User: The target is an acyl-CoA thioesterase from Planctomycetota: MTTTFITRRRVEFCETDLAGIVHFANFYRYMEQAEHEWFRSLGLKIHGTLPDGTVFGWPRVAASCSFRSPARYDDEIEVRVTVLRLTPRSLTTSYDFLLDKTVLATGEMKTAYCLIPIGGHLRSTDIPNEYAERLGEGTVQ

The starting nanobody, numbered sequentially along its chain, is: QVQLVESGGGLVQAEGSLRLSCLVSGDISNYVFLGWYRQAPGKQREFVARINTDGDASYADSVRGRFTISKDNSKKTLYLQMGSLQPEDTAVYYCRLIARNGYWGQGTQVTVSS

The two are predicted to dock like this:
């Protein structure tokens, strides 16, 4: 099942460039913020420490964004998050950025569930069952 | 609506094998995972295995290497091949479709005798 979460953000002055439009790099920040809001709505942490001291997180493996129309200072952008794929170790999401039903941009991020043991190296591992279930059940807007 | 019907449970000797089936009816075009769960007497229901739409599988540590989850999309059937069964595997096994309005089967009893 494809899961959709919707959030909104207002463009701030510091996010625009000299031409008065949102600098493209800020769309990646918008995607991360939407992902964190989505995880919070599911009661899930993006980062934390397991009982044995091992750190877990969801580092980004890949990200892309295609831009169709500019966003401007004070626009209220709707951000629609959709689960494209959930594998044993990774999550792929898409992000549609809308203003008044017009798609301004479409982004995609791939993240993986990873551990960093004390004194060890980052490694991917299977997504815990709690995460897989909640991400698979989705959130209603 | 989606319905899930398990079959294939029964009594089996330790170290034996058993194959569970789960027939899925209804619209399943929007699920993320299909899975198997189990509940032993007096214990909470626990995750056993899950498979996504592409066939990628994950397992609980207690069954990894002994159980295999698979599916046949044409028959709308989820399978759990259970090998090297131990008395601790005795439980009611449930099929689940993991989606917004998640669906459970009625369960099938598996009893492993020593």
């Amino acid at each position: 099942m494809t899961t959709t979460f919707i959030t909104r953000r207002r463009v701030e002055f510091c996010e625009t460039d000299l031409a008065g439009i949102v600098h493209f790099a800020n769309f990646y920040r918008y995607m991360e913020q939407a992902e964190h809001e989505w995880f919070r709505s599911l009661g899930l942490k993006i980062h934390g420490t397991l009982p044995d001291g091992t750190v877990f997180g969801w580092p980004r493996v890949a990200a892309s964004c295609s831009f169709r129309s500019p966003a401007r200072y004070d626009d209220e952008i709707e951000v629609r998050v959709t689960v494209l794929r959930l594998t044993p170790r990774s999550l792929t999401t898409s992000y549609d950025f809308l203003l008044d039903k017009t798609v301004l941009a479409t982004g995609e991020m791939k993240t993986a569930y990873c551990l960093i043991p004390i004194g060890g190296h980052l490694r991917s591992t299977d997504i815990p069952n709690e995460y897989a279930e909640r991400l698979g059940e989705g959130t209603v807007q | 609506q989606v319905q899930l019907v398990e079959s294939g449970g029964g009594l089996v000797q330790a170290e034996g094998s058993l194959r569970l089936s789960c027939l899925v009816s209804g619209d399943i075009s929007n699920y993320v995972f299909l899975g198997w769960y189990r509940q032993a007497p007096g214990k909470q229901r626990e995750f056993v295995a899950r498979i996504n739409t592409d066939g990628d599988a994950s397992y609980a540590d207690s069954v990894r290497g002994r159980f295999t989850i698979s599916k046949d999309n044409s028959k709308k059937t989820l399978y759990l091949q259970m090998g090297s069964l131990q008395p601790e595997d005795t439980a009611v096994y449930y099929c689940r479709l993991i989606a917004r309005n998640g669906y459970w089967g009625q369960g099938t009893q598996v009893t492993v005798s020593s």

Nothing here is measured; all structures and effects on binding are predictions.

Is N30V, in CDR1, an improvement or a regression?

Model: A predicted regression. The binder's N30 only grazes the target's M1 and T2, yet with valine no reliable bound pose emerges. Such faint contacts don't explain the loss.

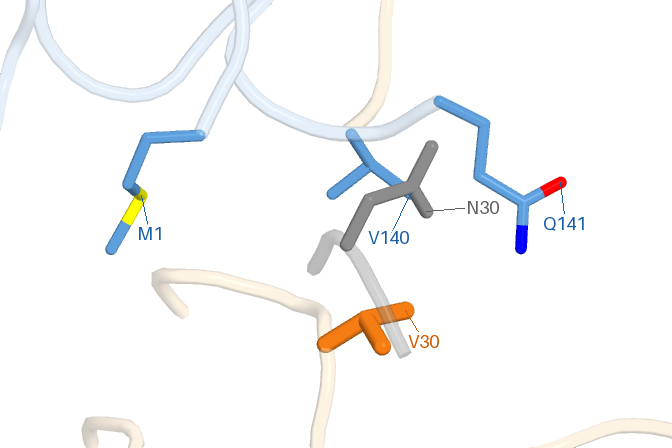
N30V near target M1, V140 and Q141, with the old side chain gray, the new one orange and target residues blue. These views use one predicted model apiece and draw its polar contacts as dashes; the text follows the consensus of the predictions, so the two can differ.

User: Would F33I, also in CDR1, make binding worse or better?

Model: Much worse, by prediction. The binder's F33 rests against target L86 and A132, and the isoleucine variant has no convincing pose. A shorter, branched side chain probably cannot cover the same surface as the ring.

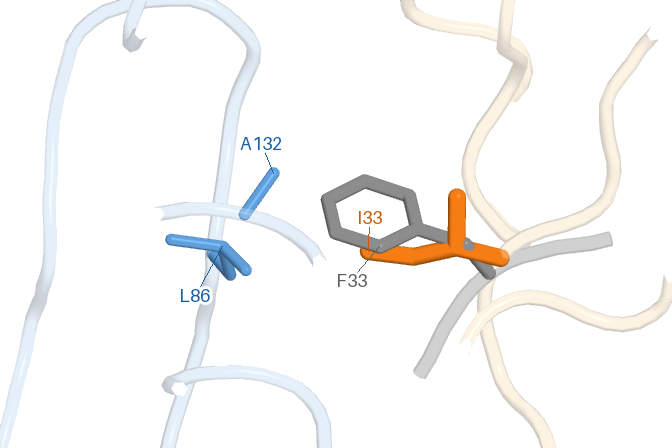
F33I with target L86 and A132.

User: Tell me whether N30I leaves binding better or worse than the current lead.

Model: Worse, in the model. Isoleucine keeps no consistent contact where asparagine brushed target M1 and T2, although the binder's I98 picks up target E137. As with valine, a branched hydrophobic group seems ill-suited to this edge position.

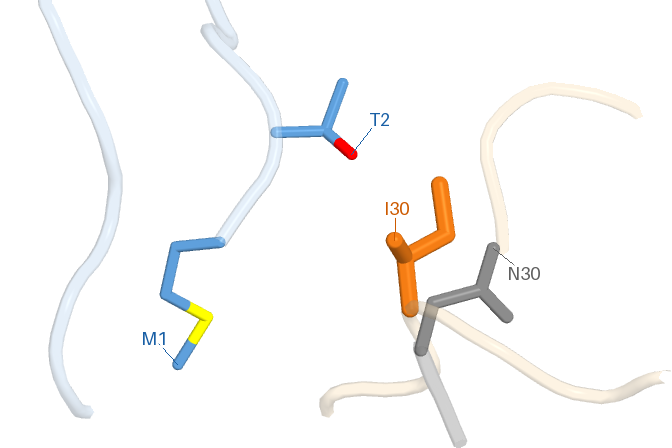
N30I with target M1 and T2.

User: Pick the word for N30D: stronger or weaker?

Model: Neither; predicted binding is about equal. Aspartate still skims target M1 and retains asparagine's size and polarity, which may be what matters here. The starting design remains the current lead.

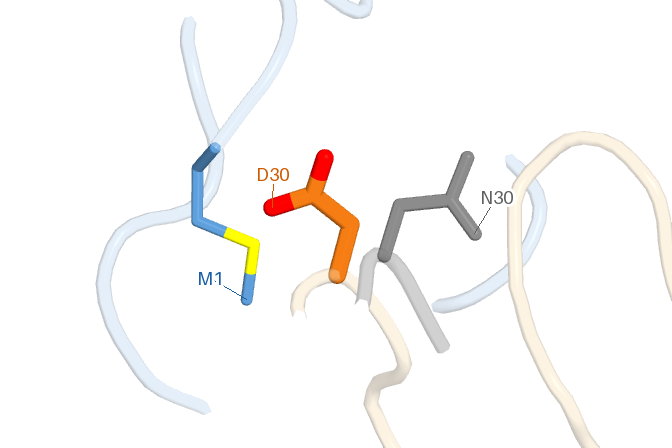
N30D with target M1.

User: Is F33N an improvement or a regression?

Model: A large predicted regression. A small polar amide replaces the ring lying on target L86 and A132, and the pose becomes uncertain. Together with F33I, this suggests the site needs a broad hydrophobic side chain.

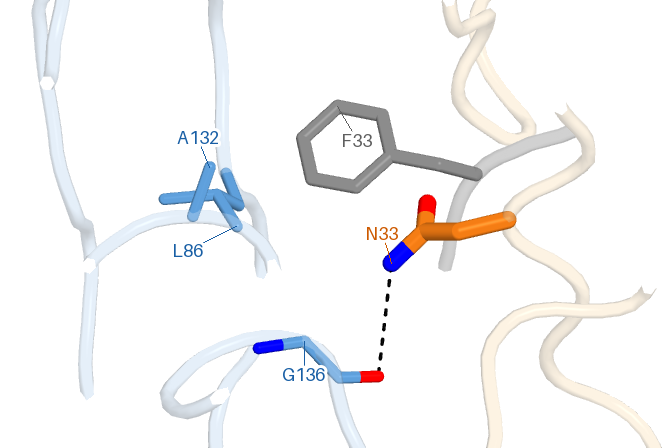
F33N with target L86, A132 and G136.

User: Would I98T, in CDR3, make binding worse or better?

Model: Better, the model says. Isoleucine lay against target G136. Threonine keeps that contact, and also packs against and hydrogen-bonds to target E133, so adding a hydroxyl to a branched shape plausibly suits this acidic helix.

The binder's Y37 gains a hydrogen bond to target N129 but stops packing against E133, and its R50 loses a hydrogen bond to the target's I127 backbone. This candidate becomes the current lead.

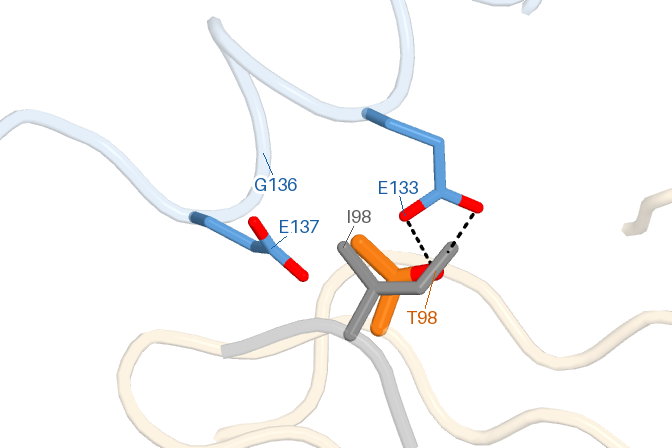
I98T with target E133, G136 and E137.

User: Tell me whether R50Y, in CDR2, leaves binding better or worse.

Model: Far worse, as computed. The binder's R50 hydrogen-bonds to target N129 and lies against A132, whereas tyrosine yields no dependable pose. A rigid ring probably cannot reproduce arginine's flexible reach.

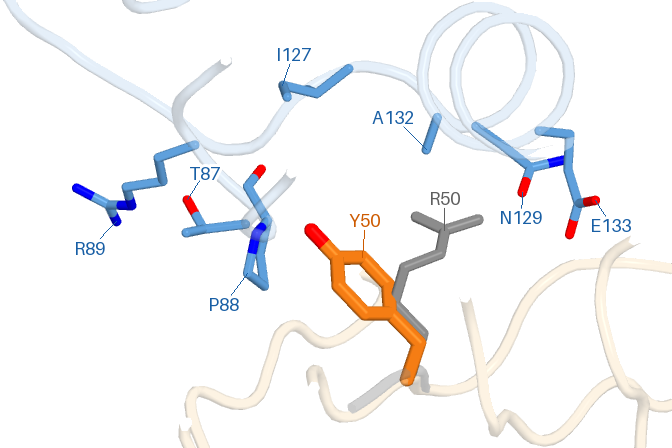
R50Y laid onto the earlier design's pose, with target residues including I127, N129 and A132.

User: Stronger or weaker with Y59F, in CDR2?

Model: Neither; the prediction is about level. Both rings make only glancing contact with target D126, so the hydroxyl appears dispensable. The binder's R100 picks up target V140, but the mutation is not kept.

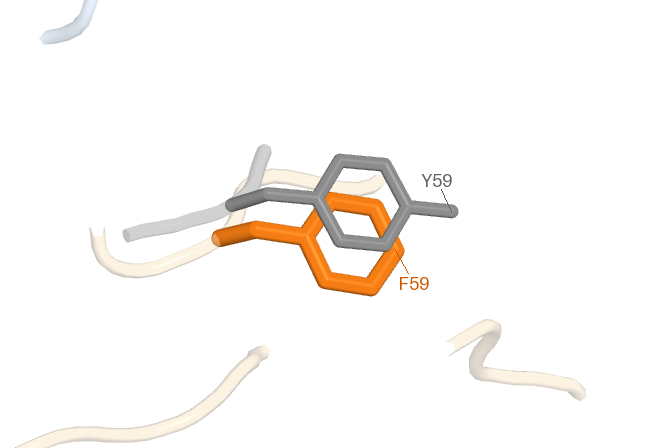
Y59F, with no target residue close enough to be drawn.

User: Is R96Y, in CDR3, an improvement or a regression?

Model: A large regression in predicted binding. The binder's R96 forms salt bridges with target E133 and E137. Neutral tyrosine can make neither, which likely explains why no trustworthy pose is found.

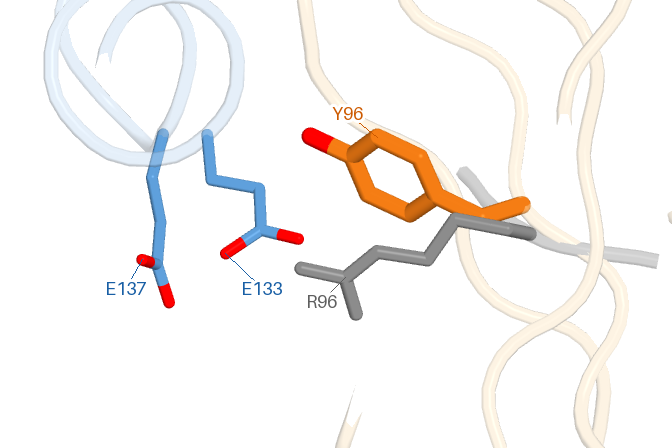
R96Y with target E133 and E137.

User: Would A99V, in CDR3, make binding worse or better?

Model: It is expected to be worse. Alanine lightly touches target G136 and E137, and valine grazes only E137. The binder's neighboring T98 also stops packing against E133, so the added bulk may nudge the loop out of place.

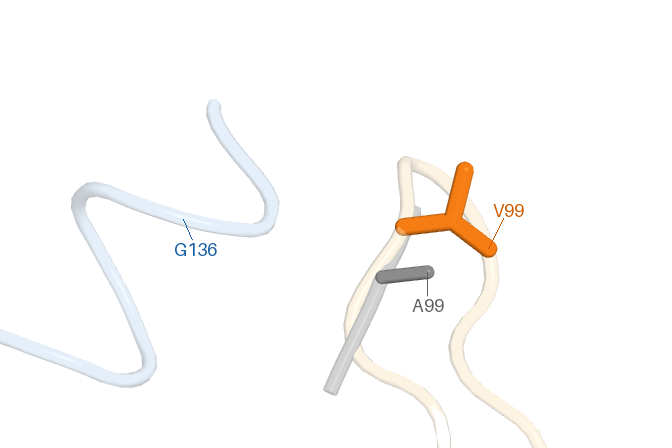
A99V with target G136.

User: Tell me whether N52D, in CDR2, leaves binding better or worse.

Model: Better, by prediction. Asparagine hydrogen-bonded to the backbone of target L86, while aspartate settles against P88. The binder's F33 also reaches P88, its Y37 packs against E133 again, and its D56 switches its salt bridge from target R85 to R89.

Extra negative charge may suit a stretch flanked by two arginines, though the gain could also come from the repacking. The current lead now carries I98T and N52D.

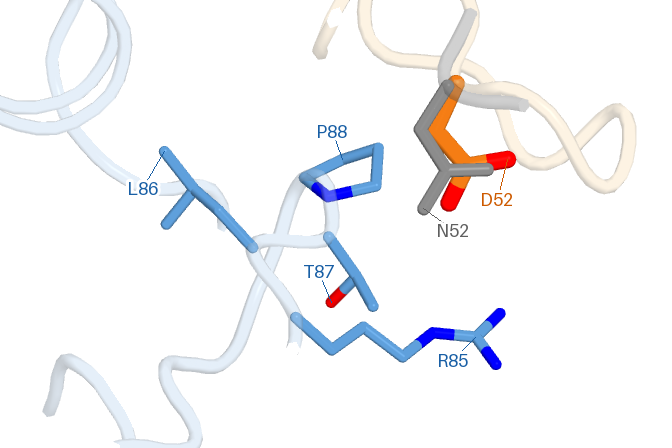
N52D with target R85, L86, T87 and P88.

User: Stronger or weaker with T98S?

Model: Much weaker, in the model. Threonine hydrogen-bonds to target E133 and fits against both E133 and G136. Serine keeps the hydroxyl, yet gives no credible pose, suggesting that threonine's methyl group matters for packing or for orienting that bond.

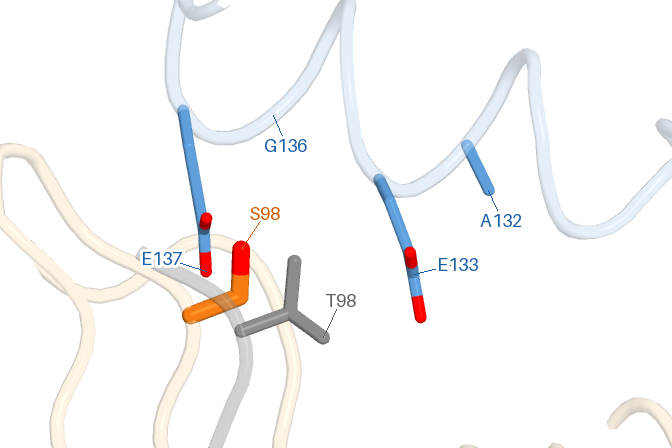
T98S with target A132, E133, G136 and E137.

User: Is V32Y, in CDR1, an improvement or a regression?

Model: A large predicted improvement. Valine touched target L86 and G136. Tyrosine keeps both, extends to M1 and V83, and hydrogen-bonds to the V83 backbone. It seems to fill a hydrophobic patch that valine only partly covered, while finding a polar partner.

The binder's N30 now rests on target M1, and its R100 packs against T4 and hydrogen-bonds to the E137 backbone. The binder's F33 and R50 lose target A132, and its D56 loses the R89 salt bridge. V32Y joins the current lead.

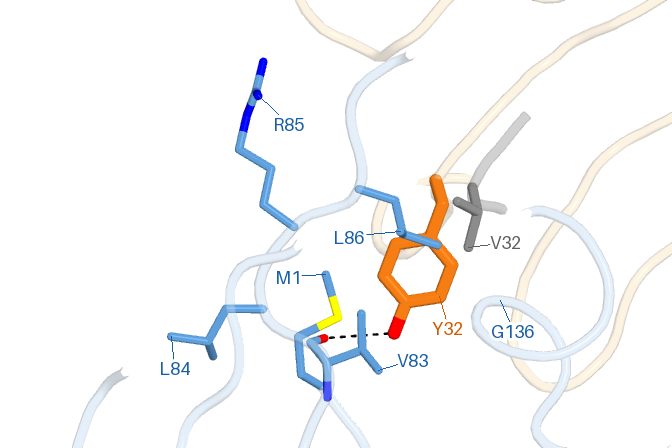
V32Y with target residues including M1, V83, L86 and G136.

User: Would D56L, in CDR2, make binding worse or better?

Model: Neither, as computed. In the current lead, aspartate simply leans on target P88, and leucine does likewise. With no salt bridge left here, the charge seems to matter little. D56 stays.

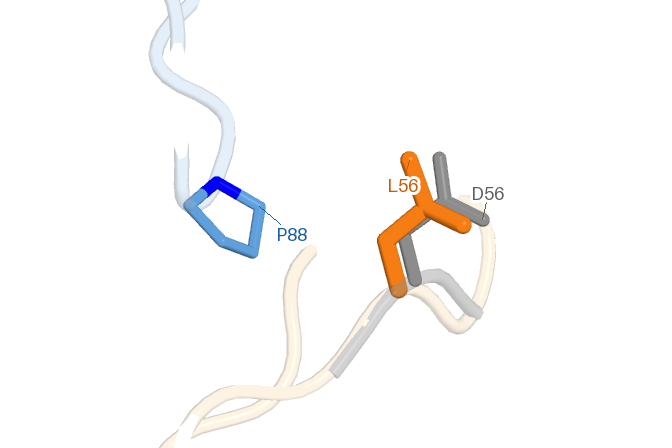
D56L with target P88.

User: Tell me whether T98Y leaves binding better or worse.

Model: Far worse, the model predicts. Tyrosine still packs against target E133 but loses threonine's hydrogen bond to it and the G136 contact. The binder's S58 gains a hydrogen bond to target D126, while its Y37 stops packing against N129 and its R100 against T4. The ring is probably too bulky to sit close to this helix.

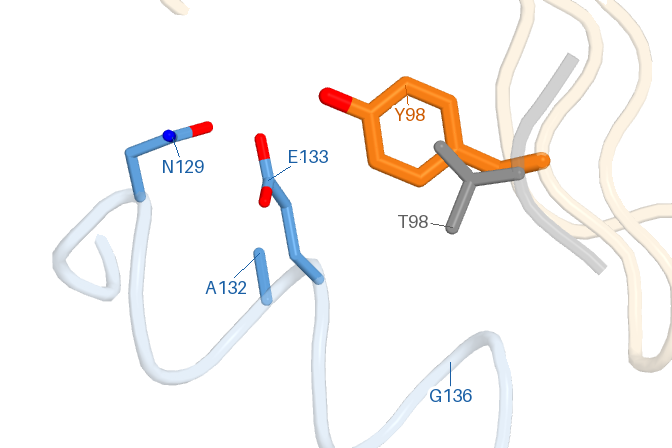
T98Y with target N129, A132, E133 and G136.

User: Which design comes out best, and what does this target want?

Model: The best carries V32Y, N52D and I98T, with a confidently modelled interface and far better predicted binding than the start: QVQLVESGGGLVQAEGSLRLSCLVSGDISNYYFLGWYRQAPGKQREFVARIDTDGDASYADSVRGRFTISKDNSKKTLYLQMGSLQPEDTAVYYCRLTARNGYWGQGTQVTVSS

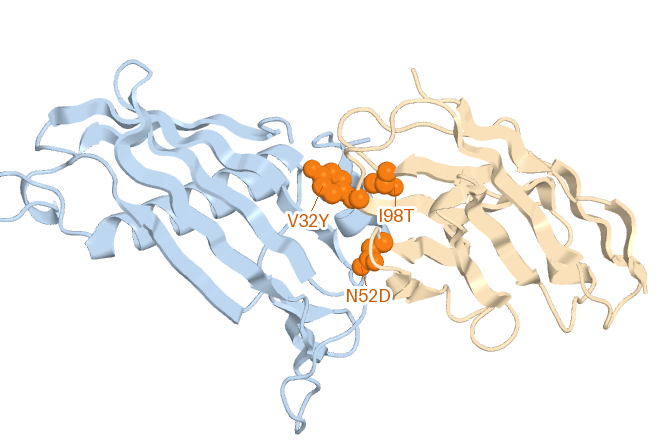
The final complex, with the target pale blue, the binder pale orange and the mutated side chains as orange spheres.

The predictions favor aromatic residues on the target's hydrophobic surface: binder Y32 over M1, V83, L86 and G136, and binder F33 along L86 to P88. They favor acidic residues beside target R85, which pairs with both D52 and D54 in the final design.

The target's helix appears to want complementary charge and a close fit: binder R96 bridging E133 and E137, R50 hydrogen-bonding to N129, and threonine at 98, where isoleucine does less well and serine and tyrosine do poorly. The binder's framework Y37, F47 and R64 add contacts around N129, E133 and D126, though no candidate tests them.

On the binder, Y59F, D56L and N30D look tolerated. The predictions argue against replacing R50 or R96 with tyrosine, shrinking F33, and putting branched hydrophobic residues at 30 or valine at 99.